Student: How does a nanobody grip a patch crowded with aspartates and glutamates? Burying those carboxylates strips away their water, so they need other partners. The target is Superinfection exclusion protein: MKITWTGQPTNKVVTYKIEADSYKEILEQMIDRDLADGYWNPDSQTFHELAYYSPIISELEDEYNNLDDSDDEDAFEKFDEKLGNVEWNEILNSLSDNEMEQVIRGCNSQAYYQEFEVSE

The starting nanobody is: QVQLQESGGGLVQAGGSLRLSCTVSGRNFSNRLLGWFRQAAGKGREFVAAMSLRTDITYHTDSVKGRFTISKDSAKNTMYLQMNSLKPEDTAVYYCAHLRWLVRDRSVESVKNWGQGTQVTVSS

Here is the predicted structure of the unmutated complex.
Amino acid sequence: MKITWTGQPTNKVVTYKIEADSYKEILEQMIDRDLADGYWNPDSQTFHELAYYSPIISELEDEYNNLDDSDDEDAFEKFDEKLGNVEWNEILNSLSDNEMEQVIRGCNSQAYYQEFEVSE
Amino acid sequence: QVQLQESGGGLVQAGGSLRLSCTVSGRNFSNRLLGWFRQAAGKGREFVAAMSLRTDITYHTDSVKGRFTISKDSAKNTMYLQMNSLKPEDTAVYYCAHLRWLVRDRSVESVKNWGQGTQVTVSS
């Protein structure tokens, strides 16, 4: 299976293309090319999009959004350790192809006109 | 317990620039989610820009992209909004805001507490 992502920012005259064997690989290449922020960063749109589909990420997002209320001066360091222990490949592999497509559509740093083409 | 104090507002001609400052009290400045909202006369408060001081990720509303830049100086516990190429439609009271999240939405519901506001007036 080959997947081709074509993205055209709504405010620019540029077209990006990525071809890969999986939606996960499309996302990884987008991050590598600075077309999306890394999913490991809890301030990223990518992390937030994963939270819709992963209960593990959803819990981490809720915890992160409450750290500011903590009296524990080490709260953010402790959270960083928890993030460092996340099995990201397991998280990403737990999403269906349709869920991963939605993550990719939502994680961009700017609005895109996007298409996916799937070939055998 | 976070207190926010804005400064730097004023009257400027169209095409001009201003820099707003927001001084933040309390510990933990470098881990805050902070933003700028504005309120034009007779309208609700609307999102302008936001920043995670921890990770430096920023967001700007479309109408200010390329013109406004949010930044920080952690030594001074201060966040800034550099506003360039100002237009009369940018006239508003600008509020510094302490945010509970950065990415769900960037609306007034994301705001934990506000500064007092500073008036920016852009004349034709």
């Amino acid at each position: 299976m080959k997947i081709t992502w074509t993205g055209q920012p709504t405010n620019k005259v540029v077209t990006y293309k990525i071809e890969a064997d999986s939606y996960k690989e499309i996302l990884e290449q987008m991050i590598d090319r600075d077309l999306a922020d890394g999913y490991w960063n809890p301030d990223s749109q990518t992390f937030h999009e994963l939270a819709y589909y992963s209960p593990i990420i959803s819990e981490l997002e809720d915890e992160y959004n409450n750290l500011d209320d903590s009296d524990d001066e080490d709260a953010f360091e402790k959270f960083d350790e928890k993030l460092g222990n996340v099995e990201w490949n397991e998280i990403l592999n737990s999403l269906s192809d349709n869920e991963m497509e939605q993550v990719i559509r939502g994680c961009n740093s700017q609005a895109y006109y996007q298409e996916f083409e799937v070939s055998e | 317990q976070v207190q926010l104090q804005e400064s730097g507002g004023g009257l400027v001609q169209a095409g001009g620039s201003l820099r707003l400052s927001c001084t933040v009290s309390g510990r933990n400045f470098s881990n805050r989610l902070l933003g700028w909202f504005r309120q034009a006369a007779g309208k609700g408060r609307e999102f302008v820009a936001a920043m995670s001081l921890r990770t430096d990720i920023t967001y700007h509303t479309d109408s200010v992209k390329g013109r406004f830049t949010i930044s920080k100086d952690s030594a001074k516990n201060t966040m800034y909004l550099q506003m360039n190429s100002l237009k009369p439609e940018d006239t508003a009271v600008y509020y510094c805001a302490h945010l509970r999240w950065l990415v769900r939405d960037r609306s007034v519901e994301s705001v934990k507490n506000w500064g007092q506001g500073t008036q920016v007036t852009v004349s034709s």

Tutor: Hydrogen-bond donors and positive charges can replace that water if they fit. All structures and outcomes here are computed, not measured. Numbering is sequential along each chain, without an antibody scheme, and the parent means the best design so far.

Student: The first round swaps S to H at position 52 and H to Y at position 98. S52 in CDR2 hydrogen-bonds to the target's D43, and H98 in CDR3 to its D68. Is the variant predicted to hold on as well as before?

Tutor: No, far less well, with no reliable pose. Larger rings may disrupt those bonds, but either swap could be responsible. We keep the starting design.

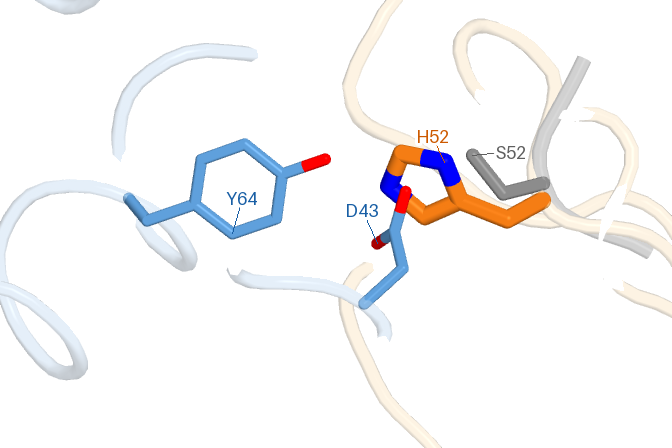
S to H at position 52, overlaid on the parent's pose near D43 and Y64, with the old side chain gray, the new one orange and target residues blue. Each close-up shows one of several predicted models, with close polar atoms joined by dashes; some don't hold up in repeat predictions, and the text doesn't count them.

Student: Next come R to K at position 32, T to L at 55, I to T at 57 and V to F at 103. On the target, R32 pairs with D68, T55 bonds to D43, I57 rests against D43 and S44, and V103 against H48. Stronger or weaker?

Tutor: Much weaker, by prediction, and the placement is uncertain. Leucine cannot supply threonine's hydrogen bond, which is one possible cause. The parent stays.

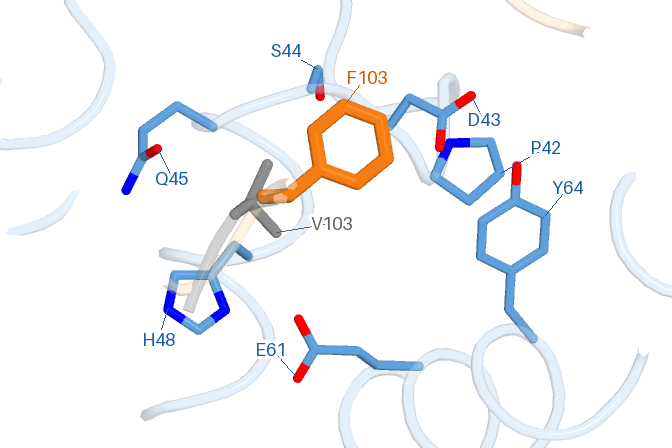
V to F at position 103, overlaid on the parent's pose near the target's H48 and E61.

Student: What about T to S at position 55 alone? Besides bonding to the target's D43, T55 touches its N41. Should I expect binding to change?

Tutor: Yes, for the better in the model, so this becomes the parent. S55 keeps the D43 bond and leaves N41, while R32 and H98 lose their links to the target's D68. Shedding a methyl may ease the fit, though the contacts don't explain the gain.

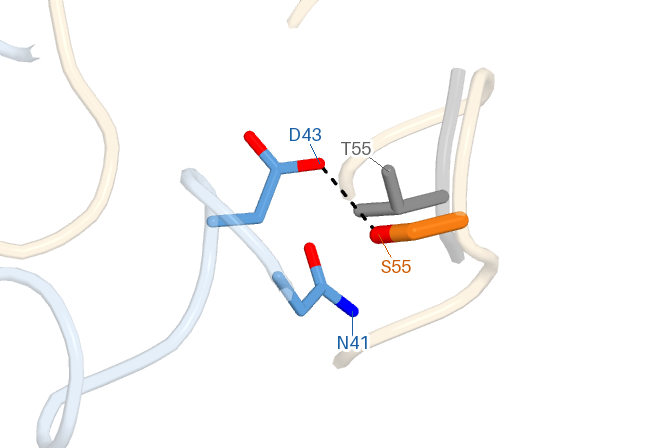
T to S at position 55, beside the target's N41 and D43.

Student: Now take R to T at position 27, L to Y at 33, S to E at 52 and Y to S at 59. R27 bonds to the backbone of the target's D71, L33 grazes its D43 and Y64, and S52 and Y59 both bond to D43. Is predicted binding diminished?

Tutor: Yes, greatly, and no dependable pose emerges. Glutamate beside the target's D43 could be repelled, but the swaps aren't separable. We discard them.

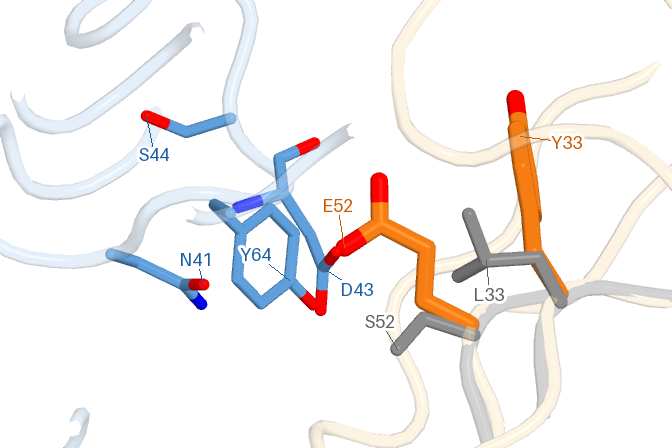
S to E at position 52 and L to Y at 33, overlaid on the parent's pose near the target's D43 and Y64.

Student: Suppose we make R to K at position 32, S to R at 52, Y to H at 59 and K to L at 112. R32 now only brushes the target's D69 and S70, S52 and Y59 hold its D43, and K112 pairs with its D69. Does the modelled grip survive?

Tutor: No, it is far poorer, with no trustworthy pose, so the parent stands. Arginine may be too bulky at 52 despite its charge, and leucine cannot form a salt bridge.

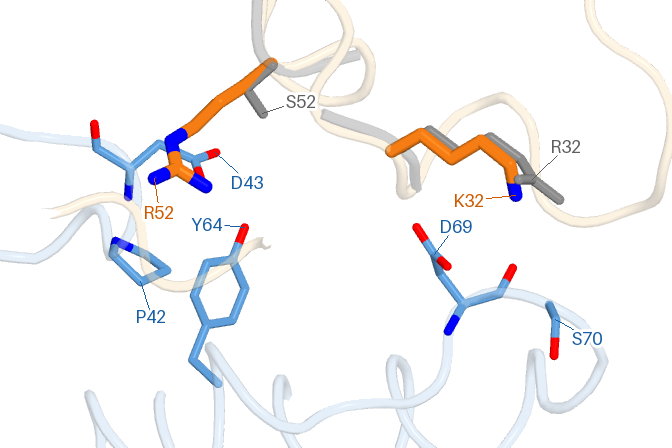
S to R at position 52 and R to K at 32, overlaid on the parent's pose near the target's D43, D69 and S70.

Student: Another round has N to R at position 28, R to G at 32, S to R at 52 and Y to R at 59. N28 bonds to the backbone of the target's D69, and the others sit as before. Stronger or weaker?

Tutor: Predicted to be much weaker, without a settled pose, so none is kept. Extra positive charge apparently isn't enough. Every replacement at 52 has been larger than serine, suggesting limited room, though none came alone.

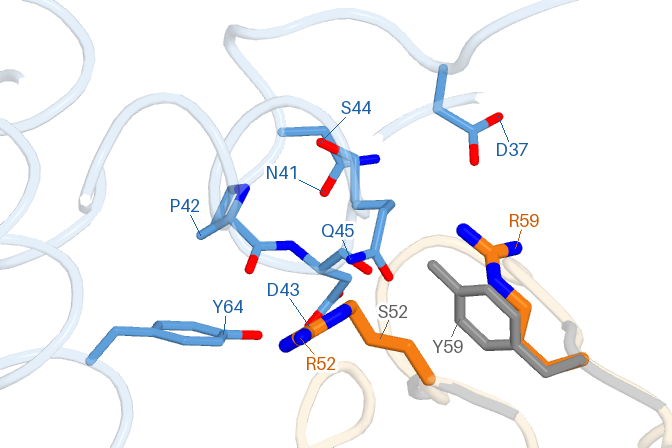
S to R at position 52 and Y to R at 59, overlaid on the parent's pose around the target's D43.

Student: Consider N to T at position 28, R to K at 32, W to G at 101 and V to F at 103. N28 and R32 lie by the target's D69, W101 skims its N65, and V103 leans on its H48. Should I expect binding to stay intact?

Tutor: No, expect a large drop. There is no reliable pose to explain it, although glycine could loosen CDR3 and phenylalanine could crowd it. The parent is unchanged.

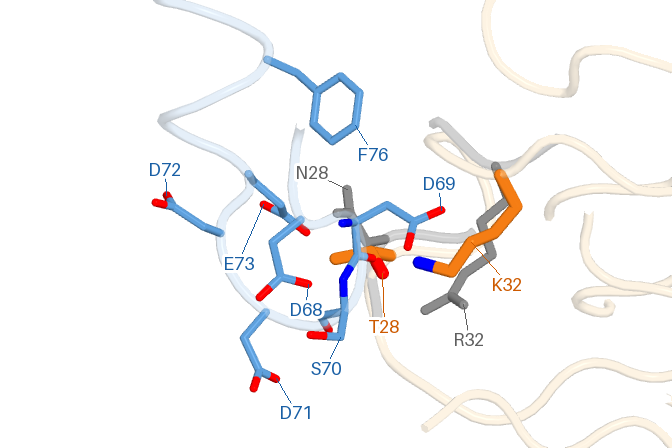
N to T at position 28 and R to K at 32, overlaid on the parent's pose along the target's D68 to E73.

Student: Then N to K at position 28, L to H at 33, W to H at 101 and V to N at 103. N28, W101 and V103 start from those same contacts, and L33 hardly reaches the target's D43 and Y64. Is binding diminished?

Tutor: No, it is predicted to be enhanced, and all four carry forward. H33 bonds to the target's D43 and packs against its Y64. N103 bonds to the target's P42 backbone and N65, H101 also meets N65, and K28 just reaches E73. Polar groups probably suit this surface better than the hydrophobic ones they replace, but no single swap can take the credit.

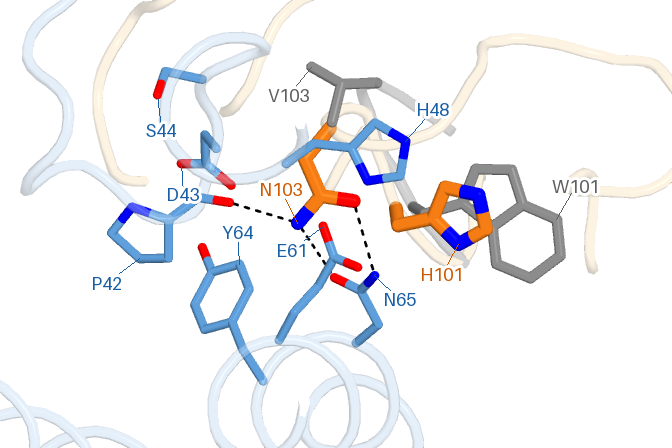
V to N at position 103 and W to H at 101, near the target's P42, D43, E61 and N65.

Student: Next, N to W at position 31, R to Y at 32, S to I at 55 and L to R at 102. N31 touches the target's F76, R32 pairs with its D68 again, S55 bonds to its D43, and L102 is marginally near D43. Does it hold on as well?

Tutor: No, far less well in the prediction, and its position is doubtful. Losing a salt bridge and a hydroxyl plausibly contributes. We keep the parent.

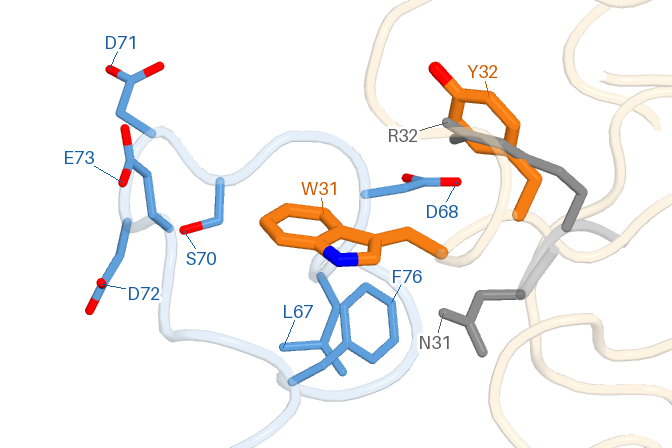
N to W at position 31 and R to Y at 32, near the target's D68 and F76.

Student: And I to L at position 57 with L to F at 99? I57 lies against the target's D37, N41, D43 and S44, while L99 scarcely meets its D68. Stronger or weaker?

Tutor: Stronger, as computed, making this the parent. L57 keeps those contacts except N41, and F99 remains peripheral. Leucine's branching may fit better, or phenylalanine may steady CDR3; the contacts don't settle it.

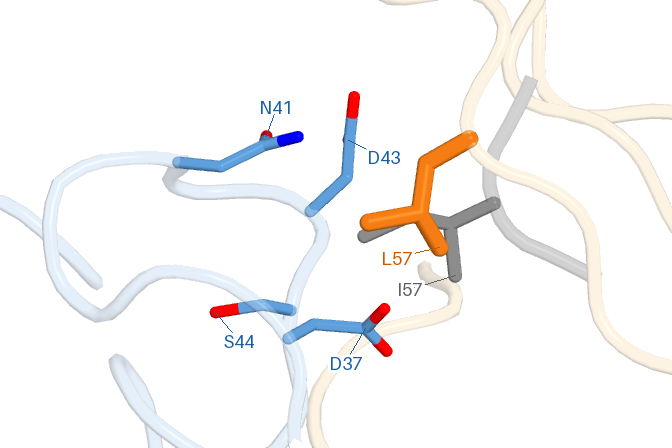
I to L at position 57, beside the target's D37, N41, D43 and S44.

Student: Now R to G at position 54 and R to N at 100. R54 lies on the target's Y64 and F76 and pairs with its D80; R100 only grazes its N65 and D68. Should I expect a change?

Tutor: Yes, a large predicted change for the worse, so both are dropped. The pose shifts, G54 has no lasting contact, and N100 bonds to the target's N65. Losing R54's packing and charge together is the likelier cause, though it isn't isolated.

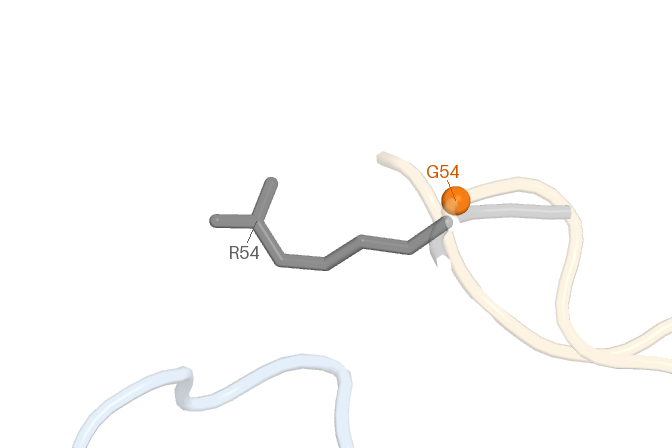
R to G at position 54, with the parent overlaid on the new pose and no target residue near enough to draw.

Student: Take S to P at position 30 and L to A at 57. S30 bonds to the target's E73, and L57 covers its D37, D43 and S44. Is binding diminished?

Tutor: Yes, sharply in the model, with no credible pose. Proline removes a donor and constrains CDR1, while alanine offers less packing surface; either might matter. The parent stays.

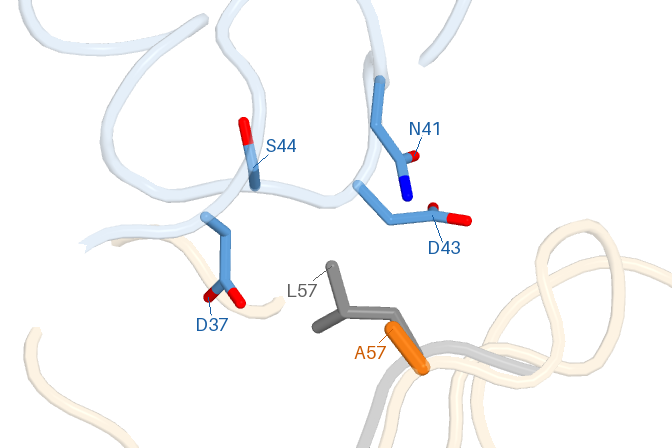
L to A at position 57, overlaid on the parent's pose near the target's D37, D43 and S44.

Student: What of R to S at position 106, where the CDR3 arginine bonds to the target's Q45? Does that hold on as well?

Tutor: No, the predicted hold is far weaker, so R106 remains. Serine makes no stable contact, probably being too short. N103 picks up the target's Q45, but K28 and S30 lose its D71 and E73, suggesting that the effect spreads to CDR1.

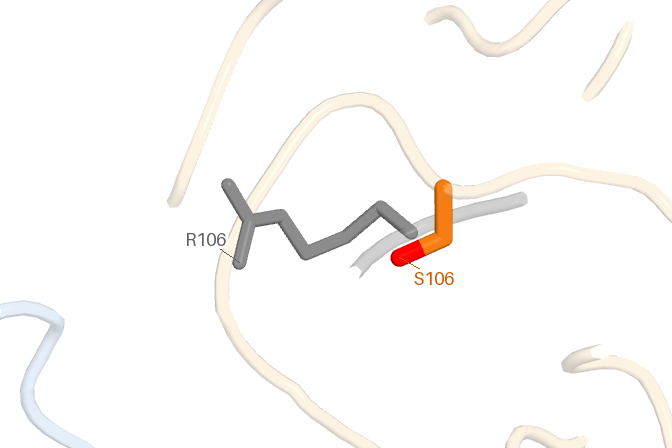
R to S at position 106, with the parent overlaid on the new pose and no target residue near enough to draw.

Student: And H to I at position 33? That CDR1 histidine bonds to the target's D43 and rests on its Y64. Stronger or weaker?

Tutor: Predicted weaker, so we keep H33. Isoleucine only brushes the target's D43, and R27 and K28 lose bonds around its D69 and D71, despite new bonds elsewhere. Like the earlier leucine, it has no side-chain donor, which supports a role for histidine's bond.

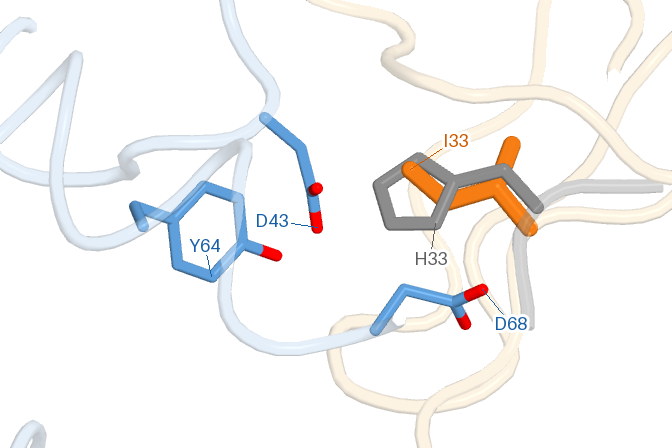
H to I at position 33, near the target's D43, Y64 and D68.

Student: Then R to L at position 104. This CDR3 arginine packs against the target's H48 and E61 and forms salt bridges with its E61 and D62. Should I expect binding to stay intact?

Tutor: No, expect it to become far worse. Leucine keeps the H48 contact but loses both bridges, and CDR1 again loses bonds around the target's D71. Packing alone apparently cannot replace the charge, so R104 stays.

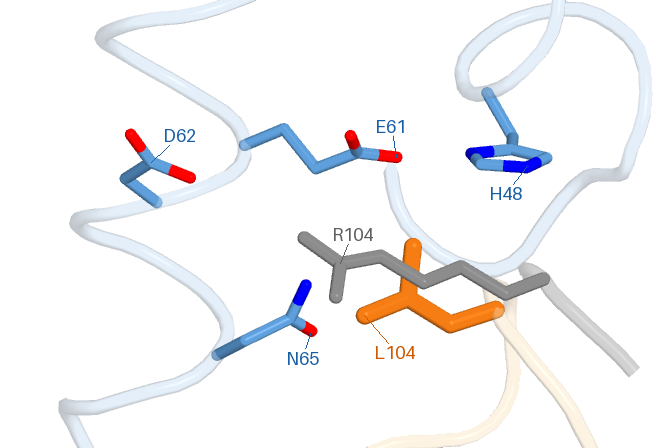
R to L at position 104, near the target's H48, E61 and D62.

Student: Which design is best overall?

Tutor: The parent from round ten, carrying K28, H33, S55, L57, F99, H101 and N103. It is predicted to bind far better than the start, with a confidently modelled interface: QVQLQESGGGLVQAGGSLRLSCTVSGRKFSNRHLGWFRQAAGKGREFVAAMSLRSDLTYHTDSVKGRFTISKDSAKNTMYLQMNSLKPEDTAVYYCAHFRHLNRDRSVESVKNWGQGTQVTVSS

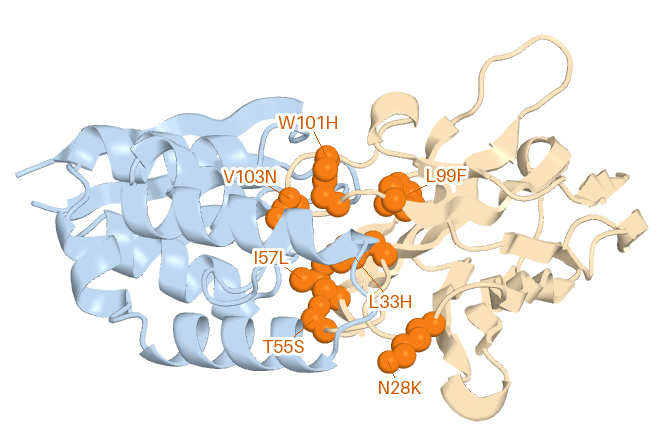
The final complex, with the target pale blue, the binder pale orange and side chains changed from the start as orange spheres.

Student: So what does this target want?

Tutor: The predictions favor compact donors around its D43, namely the binder's H33, S52 and S55, with Y59 on the backbone and L57 packing alongside. They favor arginine at 104 for the target's E61 and D62, at 106 for its Q45, and probably at 54 for its Y64, F76 and D80. Polar N103 meets the target's P42 and N65, while CDR1, H98 and K112 serve its acidic stretch from D68 to E73.

They disfavor removing those arginines or trading donors for hydrophobic side chains. Bulk at 52 also looks risky, even when positively charged, though that evidence comes only from combined swaps.